# Reshaping a nanobody against a Staufen domain

The target is the DRBM domain of the double-stranded RNA-binding protein Staufen homolog from Aplysia californica.

Target sequence: SEISLVHEIALRRNMVVQFEVIRETGPPHMKNFLTRCTVADMVTEGEGNSKKTSKKKAAELMLEELRK

Starting nanobody, numbered sequentially along the chain: EVQLVESGGGLVQPGGSLRLSCAASGFTISNNFMSWVRQAPGKGLEWIGVITPSGNAYYNPSLKSLVTISRDNSKNTLYLQMNSLRAEDTATYYCARWDVDGYGLYNFEDFIWGQGTTVTVSS

Structure prediction before any mutation:
Amino acid sequence: SEISLVHEIALRRNMVVQFEVIRETGPPHMKNFLTRCTVADMVTEGEGNSKKTSKKKAAELMLEELRK
Amino acid sequence: EVQLVESGGGLVQPGGSLRLSCAASGFTISNNFMSWVRQAPGKGLEWIGVITPSGNAYYNPSLKSLVTISRDNSKNTLYLQMNSLRAEDTATYYCARWDVDGYGLYNFEDFIWGQGTTVTVSS
Repeated sequence: SEISLVHEIALRRNMVVQFEVIRETGPPHMKNFLTRCTVADMVTEGEGNSKKTSKKKAAELMLEELRK
Repeated sequence: EVQLVESGGGLVQPGGSLRLSCAASGFTISNNFMSWVRQAPGKGLEWIGVITPSGNAYYNPSLKSLVTISRDNSKNTLYLQMNSLRAEDTATYYCARWDVDGYGLYNFEDFIWGQGTTVTVSS
């Protein structure tokens, strides 16, 4: 998964990874979550309709950052 | 049901070696991030290292020269080899599965823990 890859790359590079849900909005049937991923001084944020989906999106964007 | 059972702890003399085992059931260890963590008496949890699904192991830099993590996929068993043991290595040693895709936020809250095995190094 994208989340697993972020963790393994960070482990290889001796960098700390943190995920945090920073916003939850919308009615109970249409919740939207914003999750922040931090690796060292890099930050990405992903949205999704569940905490897991938003975490996965944040990780996907972080992988793009780590490839640079 | 997921279970992790550690074994191999006991009394060992300074300078000695010990191999701990962690038998896993209810899941396949080779598909998971598997970790070892220890807790010395009166102290907090200290992460030792992790073996990932790719088969690579990564370690706490302060412990890297003393420990080796491996697994035997045919026995669904995780190992921790410890060498040149000292009194400060006296601790309860825990095997854990790290659910990196779980609902919880990072740190030890995403770990599924075994019961631990106690290692005592007499000085």

All structures and outcomes here are computed predictions, not measurements.

## Step 1. What if the nanobody has lysine in place of Asn56 and threonine in place of Trp98?

Prediction: Binding is much weaker than for the starting design, our first template.

In the template, Asn56 in CDR2 hydrogen-bonds to target Glu8, and Trp98 in CDR3 rests against target His7 on the same helix. The variant cannot be placed reliably, so blaming either lost contact is guesswork. Neither replacement is kept.

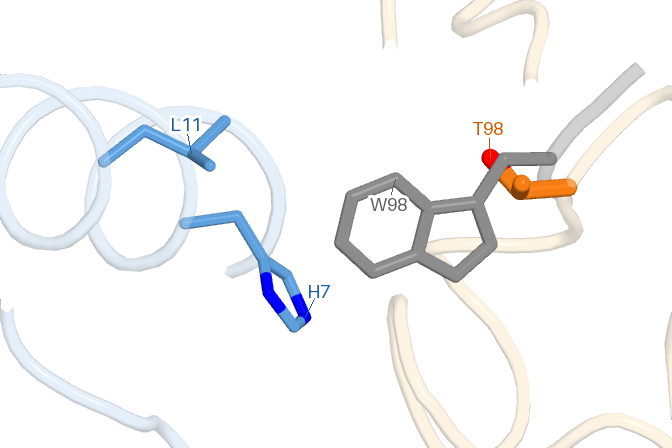
Threonine (orange) in place of Trp98 (gray), with target His7 and Leu11 (blue). Each close-up shows one of several predicted models, with close polar atoms joined by dashes; the text follows the consensus of the predictions, so the two can differ.

## Step 2. How about isoleucine in place of Thr52 and threonine in place of Gly102?

Prediction: The pair is expected to diminish binding, so the template stays.

Thr52 in CDR2 packs against and hydrogen-bonds to target Glu8, while Gly102 in CDR3 grazes target Lys55. Isoleucine has no hydroxyl to offer the glutamate, a possible cause, though the variant's position is uncertain.

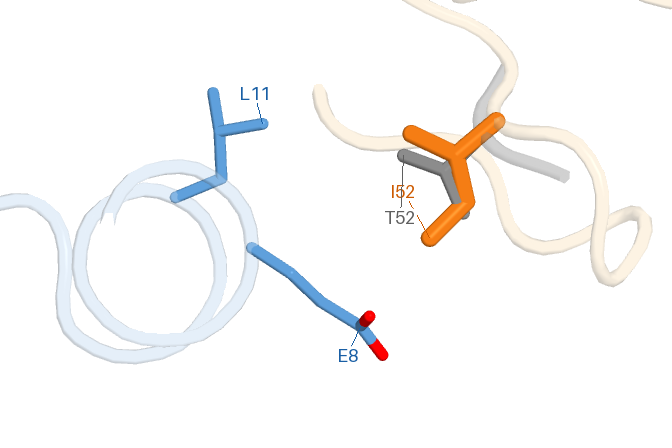
Isoleucine in place of Thr52, with target Glu8 and Leu11.

## Step 3. What comes of aspartate in place of Gly104 and phenylalanine in place of Leu105?

Prediction: Modelled affinity is lower, and both are dropped.

CDR3 position 104 only brushes target Lys55 either way. Leu105 lies against target Glu20, whereas phenylalanine meets target Val21, Thr35, Lys51 and Lys55. That broader contact leaves the decline unexplained.

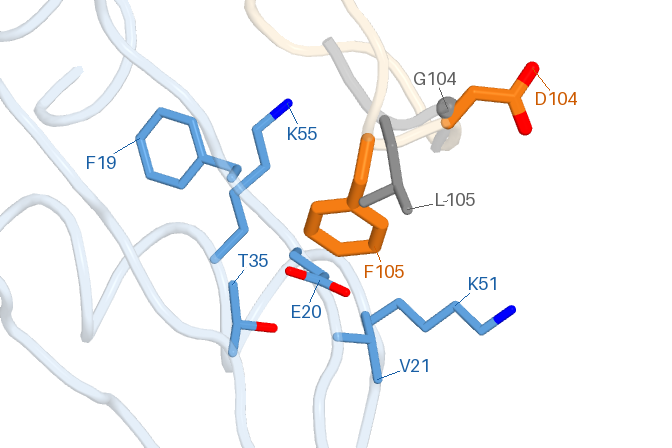
Phenylalanine and aspartate in place of Leu105 and Gly104, with target Glu20, Val21, Thr35, Lys51 and Lys55.

## Step 4. What about leucine in place of Val100 and tyrosine in place of Phe108?

Prediction: Binding is stronger in the model, and this becomes the template.

Like valine, Leu100 in CDR3 sits against target Ser4 and His7, its backbone hydrogen-bonded to target Lys55. Nanobody Trp98 now also reaches target Leu11. Position 108 makes no lasting contact before or after, so a snugger fit from the longer leucine is plausible but unproven.

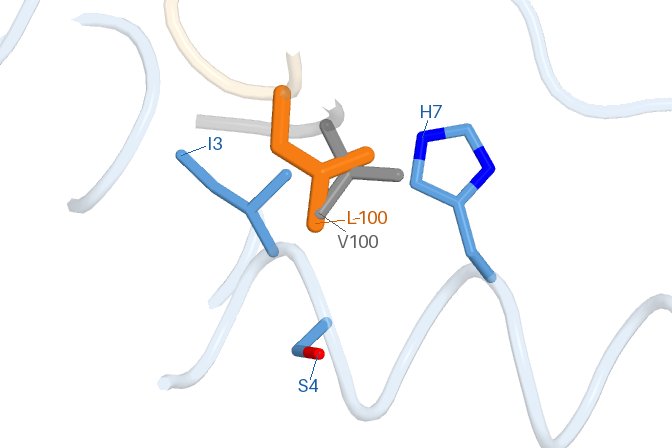
Leucine in place of Val100, with target Ile3, Ser4 and His7.

## Step 5. What happens with valine in place of Leu100 and aspartate in place of Gly102?

Prediction: Computed affinity is lower, leaving the template unchanged.

Both positions keep their backbone hydrogen bonds to target Lys55. Nanobody Asp101 and Gly104 gain hydrogen bonds, but Trp98 loses target Leu11. That packing may matter more, or aspartate may restrict a loop that needs glycine's flexibility.

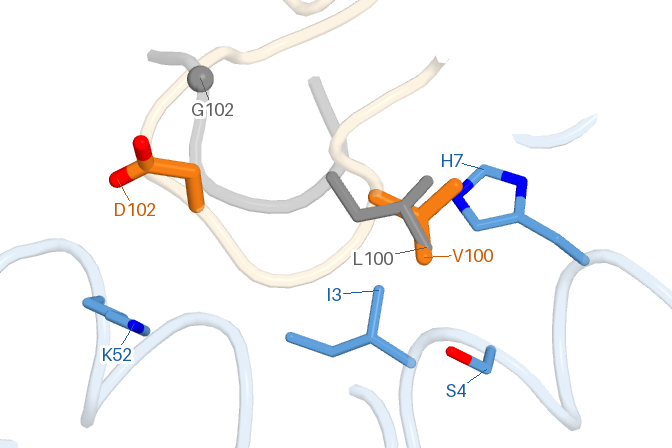
Valine and aspartate in place of Leu100 and Gly102, with target Ile3, Ser4, His7 and Lys52.

## Step 6. How do arginine in place of Tyr58 and alanine in place of Leu105 fare?

Prediction: Expected binding is far weaker, and neither is retained.

Tyr58 in CDR2 hydrogen-bonds to target Glu8 and covers target Leu11 and Arg12; Leu105 here just skims target Gln18. No dependable arrangement emerges for the variant. Arginine removes the aromatic ring and might repel target Arg12.

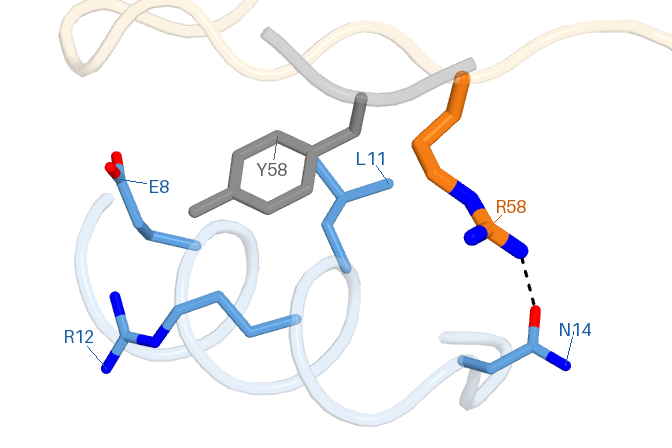
Arginine in place of Tyr58, with target Glu8, Leu11, Arg12 and Asn14.

## Step 7. And leucine in place of Asn56, with aspartate in place of Asn107?

Prediction: Modelled affinity is much lower, so the template stands.

Leucine cannot reproduce Asn56's hydrogen bond to target Glu8, and nanobody Tyr58 loses its own bond to that glutamate. CDR3 position 107 gives up only a faint touch on target Val17, making the disrupted polar network the likelier cause.

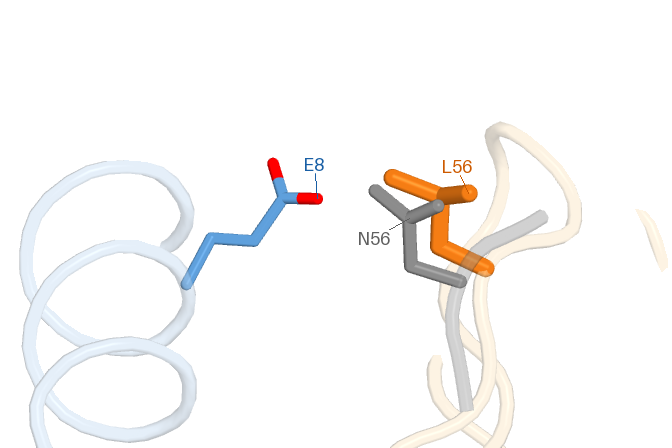
Leucine in place of Asn56, with target Glu8.

## Step 8. What follows from valine in place of Ile29 and tyrosine in place of Ser54?

Prediction: Together they are expected to boost binding, and both join the template.

Ser54 in CDR2 hydrogen-bonds to target Glu8. Tyrosine instead spreads across target Ser4, Leu5 and Glu8, and this coverage of the helix probably outweighs the lost bond. Neither residue at CDR1 position 29 steadily engages the target.

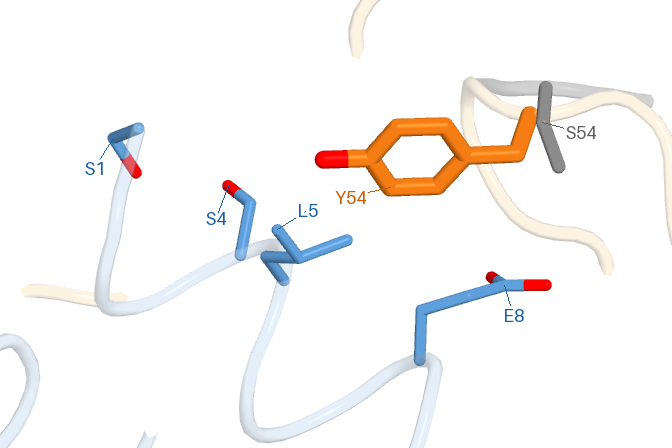
Tyrosine in place of Ser54, with target Ser1, Ser4, Leu5 and Glu8.

## Step 9. What about histidine in place of Tyr54 and alanine in place of Tyr103?

Prediction: Computed binding is weaker, and both tyrosines stay.

Histidine scarcely reaches target Glu8. Tyr103 in CDR3 lies against target Phe19, Glu20, Val21 and Lys51, while alanine merely grazes that lysine. Both smaller side chains surrender packing, so either could be responsible.

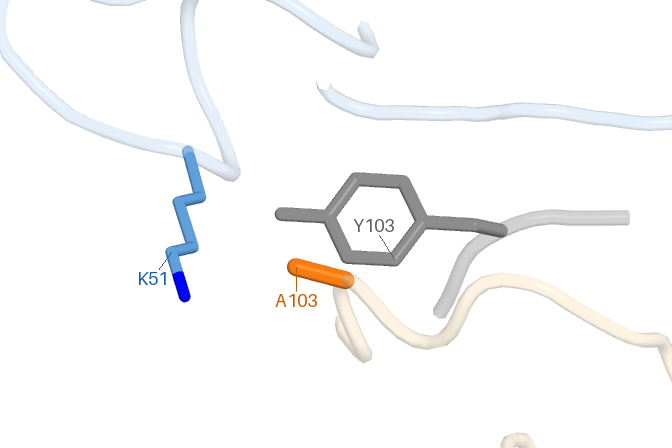
Alanine in place of Tyr103 near target Lys51, with the old binder overlaid on the new pose.

## Step 10. What does isoleucine in place of both Asp101 and Tyr106 do?

Prediction: It sharply diminishes modelled binding and is not carried forward.

In CDR3, Asp101 forms a salt bridge with target Lys52, and Tyr106 leans on target Val16. Uncharged Ile101 only brushes target Lys55, and Ile106 finds no steady partner. Both losses may contribute.

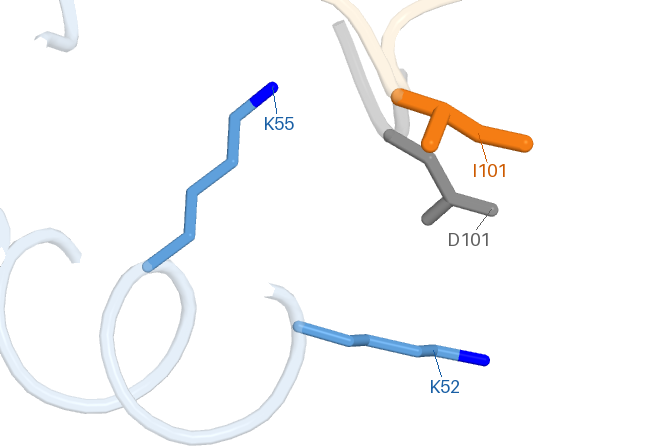
Isoleucine in place of Asp101, with target Lys52 and Lys55.

## Step 11. How about tryptophan in place of Tyr103 and isoleucine in place of Asn107?

Prediction: Computed affinity is higher, giving a new template.

Tryptophan keeps target Val21 and Lys51, trading Phe19 and Glu20 for Lys52 and Lys55; its broad ring may suit the lysines' hydrocarbon stems. Ile107 meets target His7, where asparagine had no stable contact. Nanobody Leu105 also gains a backbone-to-backbone hydrogen bond with target Phe19, and nanobody Tyr106 bonds to target Gln18. The credit cannot be divided between the replacements.

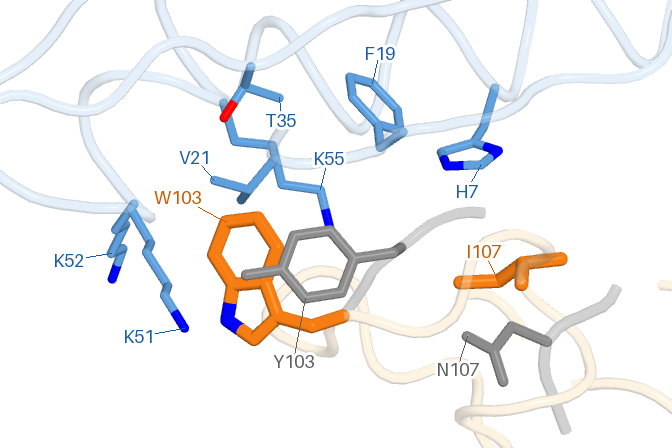
Tryptophan and isoleucine in place of Tyr103 and Asn107, with target His7, Val21, Lys51, Lys52 and Lys55.

## Step 12. What changes with tyrosine in place of Phe33 and phenylalanine in place of Tyr106?

Prediction: Binding is expected to be far weaker, so both are discarded.

Phe33 in CDR1 covers target Ser4, His7 and Leu11. Tyrosine instead hydrogen-bonds to target Glu8, the nanobody shifts, and its Thr52 loses that glutamate. Phe106 lets go of target Val16 and Gln18. Adding one hydroxyl and removing another apparently unsettles the fit.

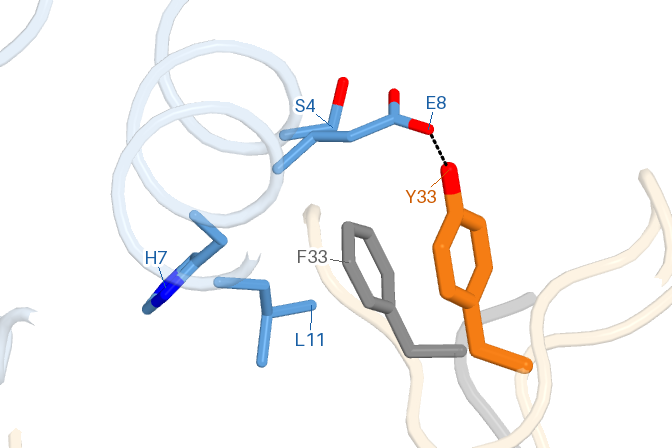
Tyrosine in place of Phe33, with target Ser4, His7, Glu8 and Leu11.

## Step 13. What if serine returns in place of Tyr54, and valine in place of Leu100?

Prediction: Modelled affinity is much lower, and the template holds.

Serine regains its hydrogen bond to target Glu8 but forfeits tyrosine's packing and its bond to target Ser4. Valine loses target Ile3 and the backbone bond to target Lys55. The larger pair seems to fit this helix more closely.

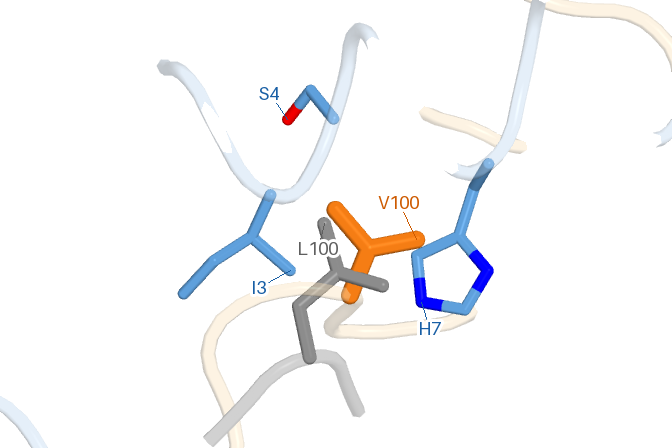
Valine in place of Leu100, with target Ile3, Ser4 and His7.

## Step 14. How do aspartate in place of Leu105 and proline in place of Tyr106 fare?

Prediction: They greatly diminish computed binding and are set aside.

The original pair lines target Val16, Gln18, Phe19 and Glu20, mostly along a strand. The variant's placement is unreliable, but aspartate could repel target Glu20, and proline could distort the backbone pairing.

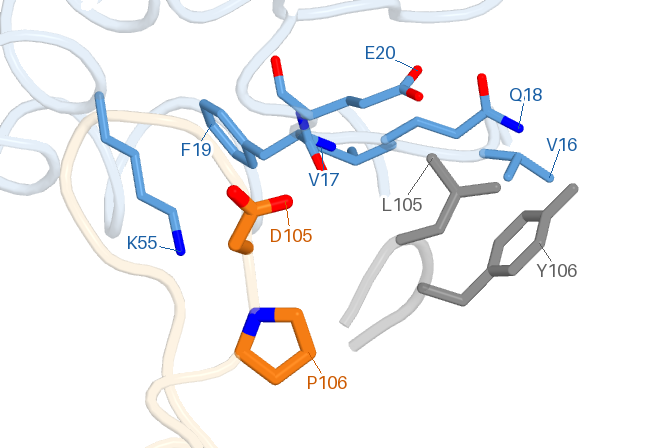
Aspartate and proline in place of Leu105 and Tyr106, overlaid on the template's pose, with target Val16 through Glu20 and Lys55.

## Step 15. And serine in place of Pro53, with asparagine in place of Leu105?

Prediction: Expected affinity is lower, so neither is adopted.

Serine loses only Pro53's glancing contact with target Ser4. Asn105 hardly touches the strand and lacks the backbone bond to target Phe19, while neighboring Tyr106 releases target Val16 and Gln18. Leucine may hold this stretch of CDR3 in position.

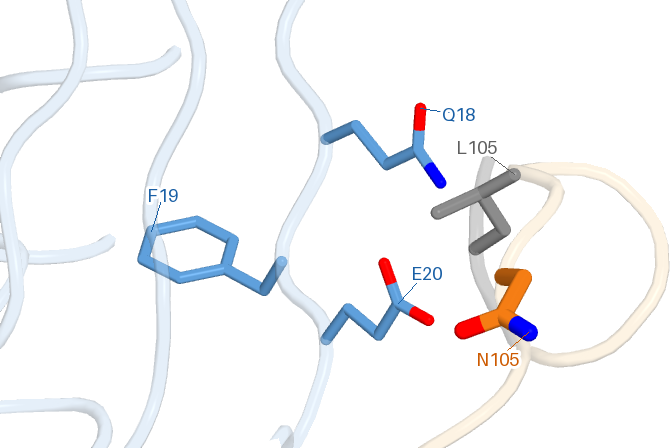
Asparagine in place of Leu105, with target Gln18, Phe19 and Glu20.

## Step 16. What comes of aspartate in place of Gly102 and histidine in place of Tyr106?

Prediction: Modelled binding is much weaker, and the template remains.

Asp102 preserves the backbone bond to target Lys55, but His106 loses target Val16 and Gln18. Nanobody Leu105 also parts from target Phe19 and Glu20. Tyrosine probably helps anchor the loop, though aspartate may share the blame.

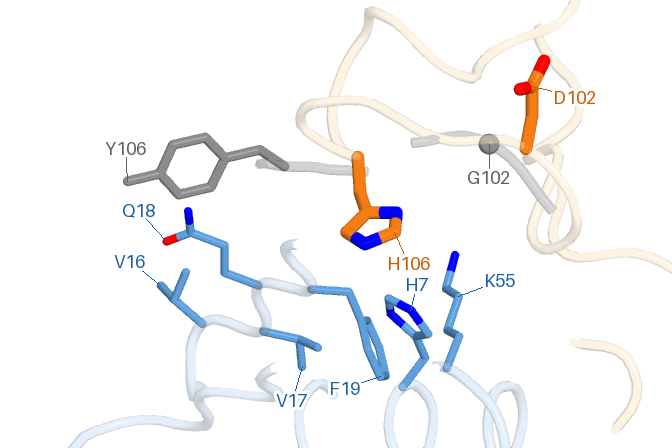
Histidine and aspartate in place of Tyr106 and Gly102, with target His7, Val16 through Phe19 and Lys55.

## What this target wants

The best design comes from step 11, with predicted binding far stronger than at the start. It carries Val29, Tyr54, Leu100, Trp103, Ile107 and Tyr108.

Final sequence: EVQLVESGGGLVQPGGSLRLSCAASGFTVSNNFMSWVRQAPGKGLEWIGVITPYGNAYYNPSLKSLVTISRDNSKNTLYLQMNSLRAEDTATYYCARWDLDGWGLYIYEDFIWGQGTTVTVSS

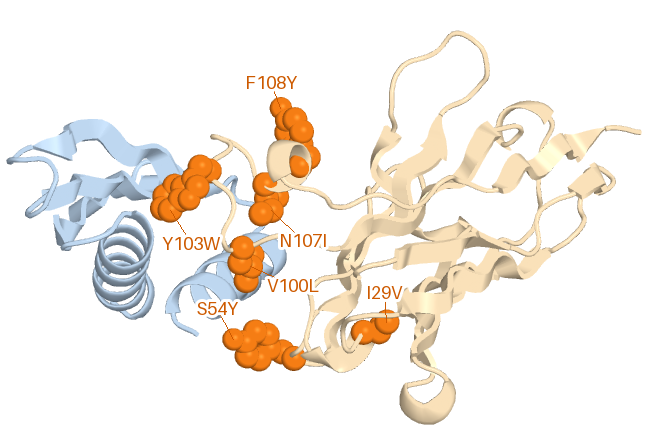
The final complex, with the target pale blue, the nanobody pale orange and replaced side chains as orange spheres.

Along the target helix from Ile3 to Arg12, the predictions favor aromatic and nonpolar cover from nanobody Phe33, Val50, Tyr54, Trp98, Leu100 and Ile107. Target Glu8 calls for hydrogen-bond donors, supplied by nanobody Thr52, Asn56 and Tyr58.

In CDR3, they favor glycine at 102, a broad ring at 103 against the target's lysines, and Leu105 and Tyr106 beside the target strand.

Because replacements come in pairs, individual preferences remain inferences. Still, the predictions argue against removing the donors around target Glu8, shrinking nanobody positions 54, 100 or 103, adding a hydroxyl at 33, making 105 polar or giving up the tyrosine at 106.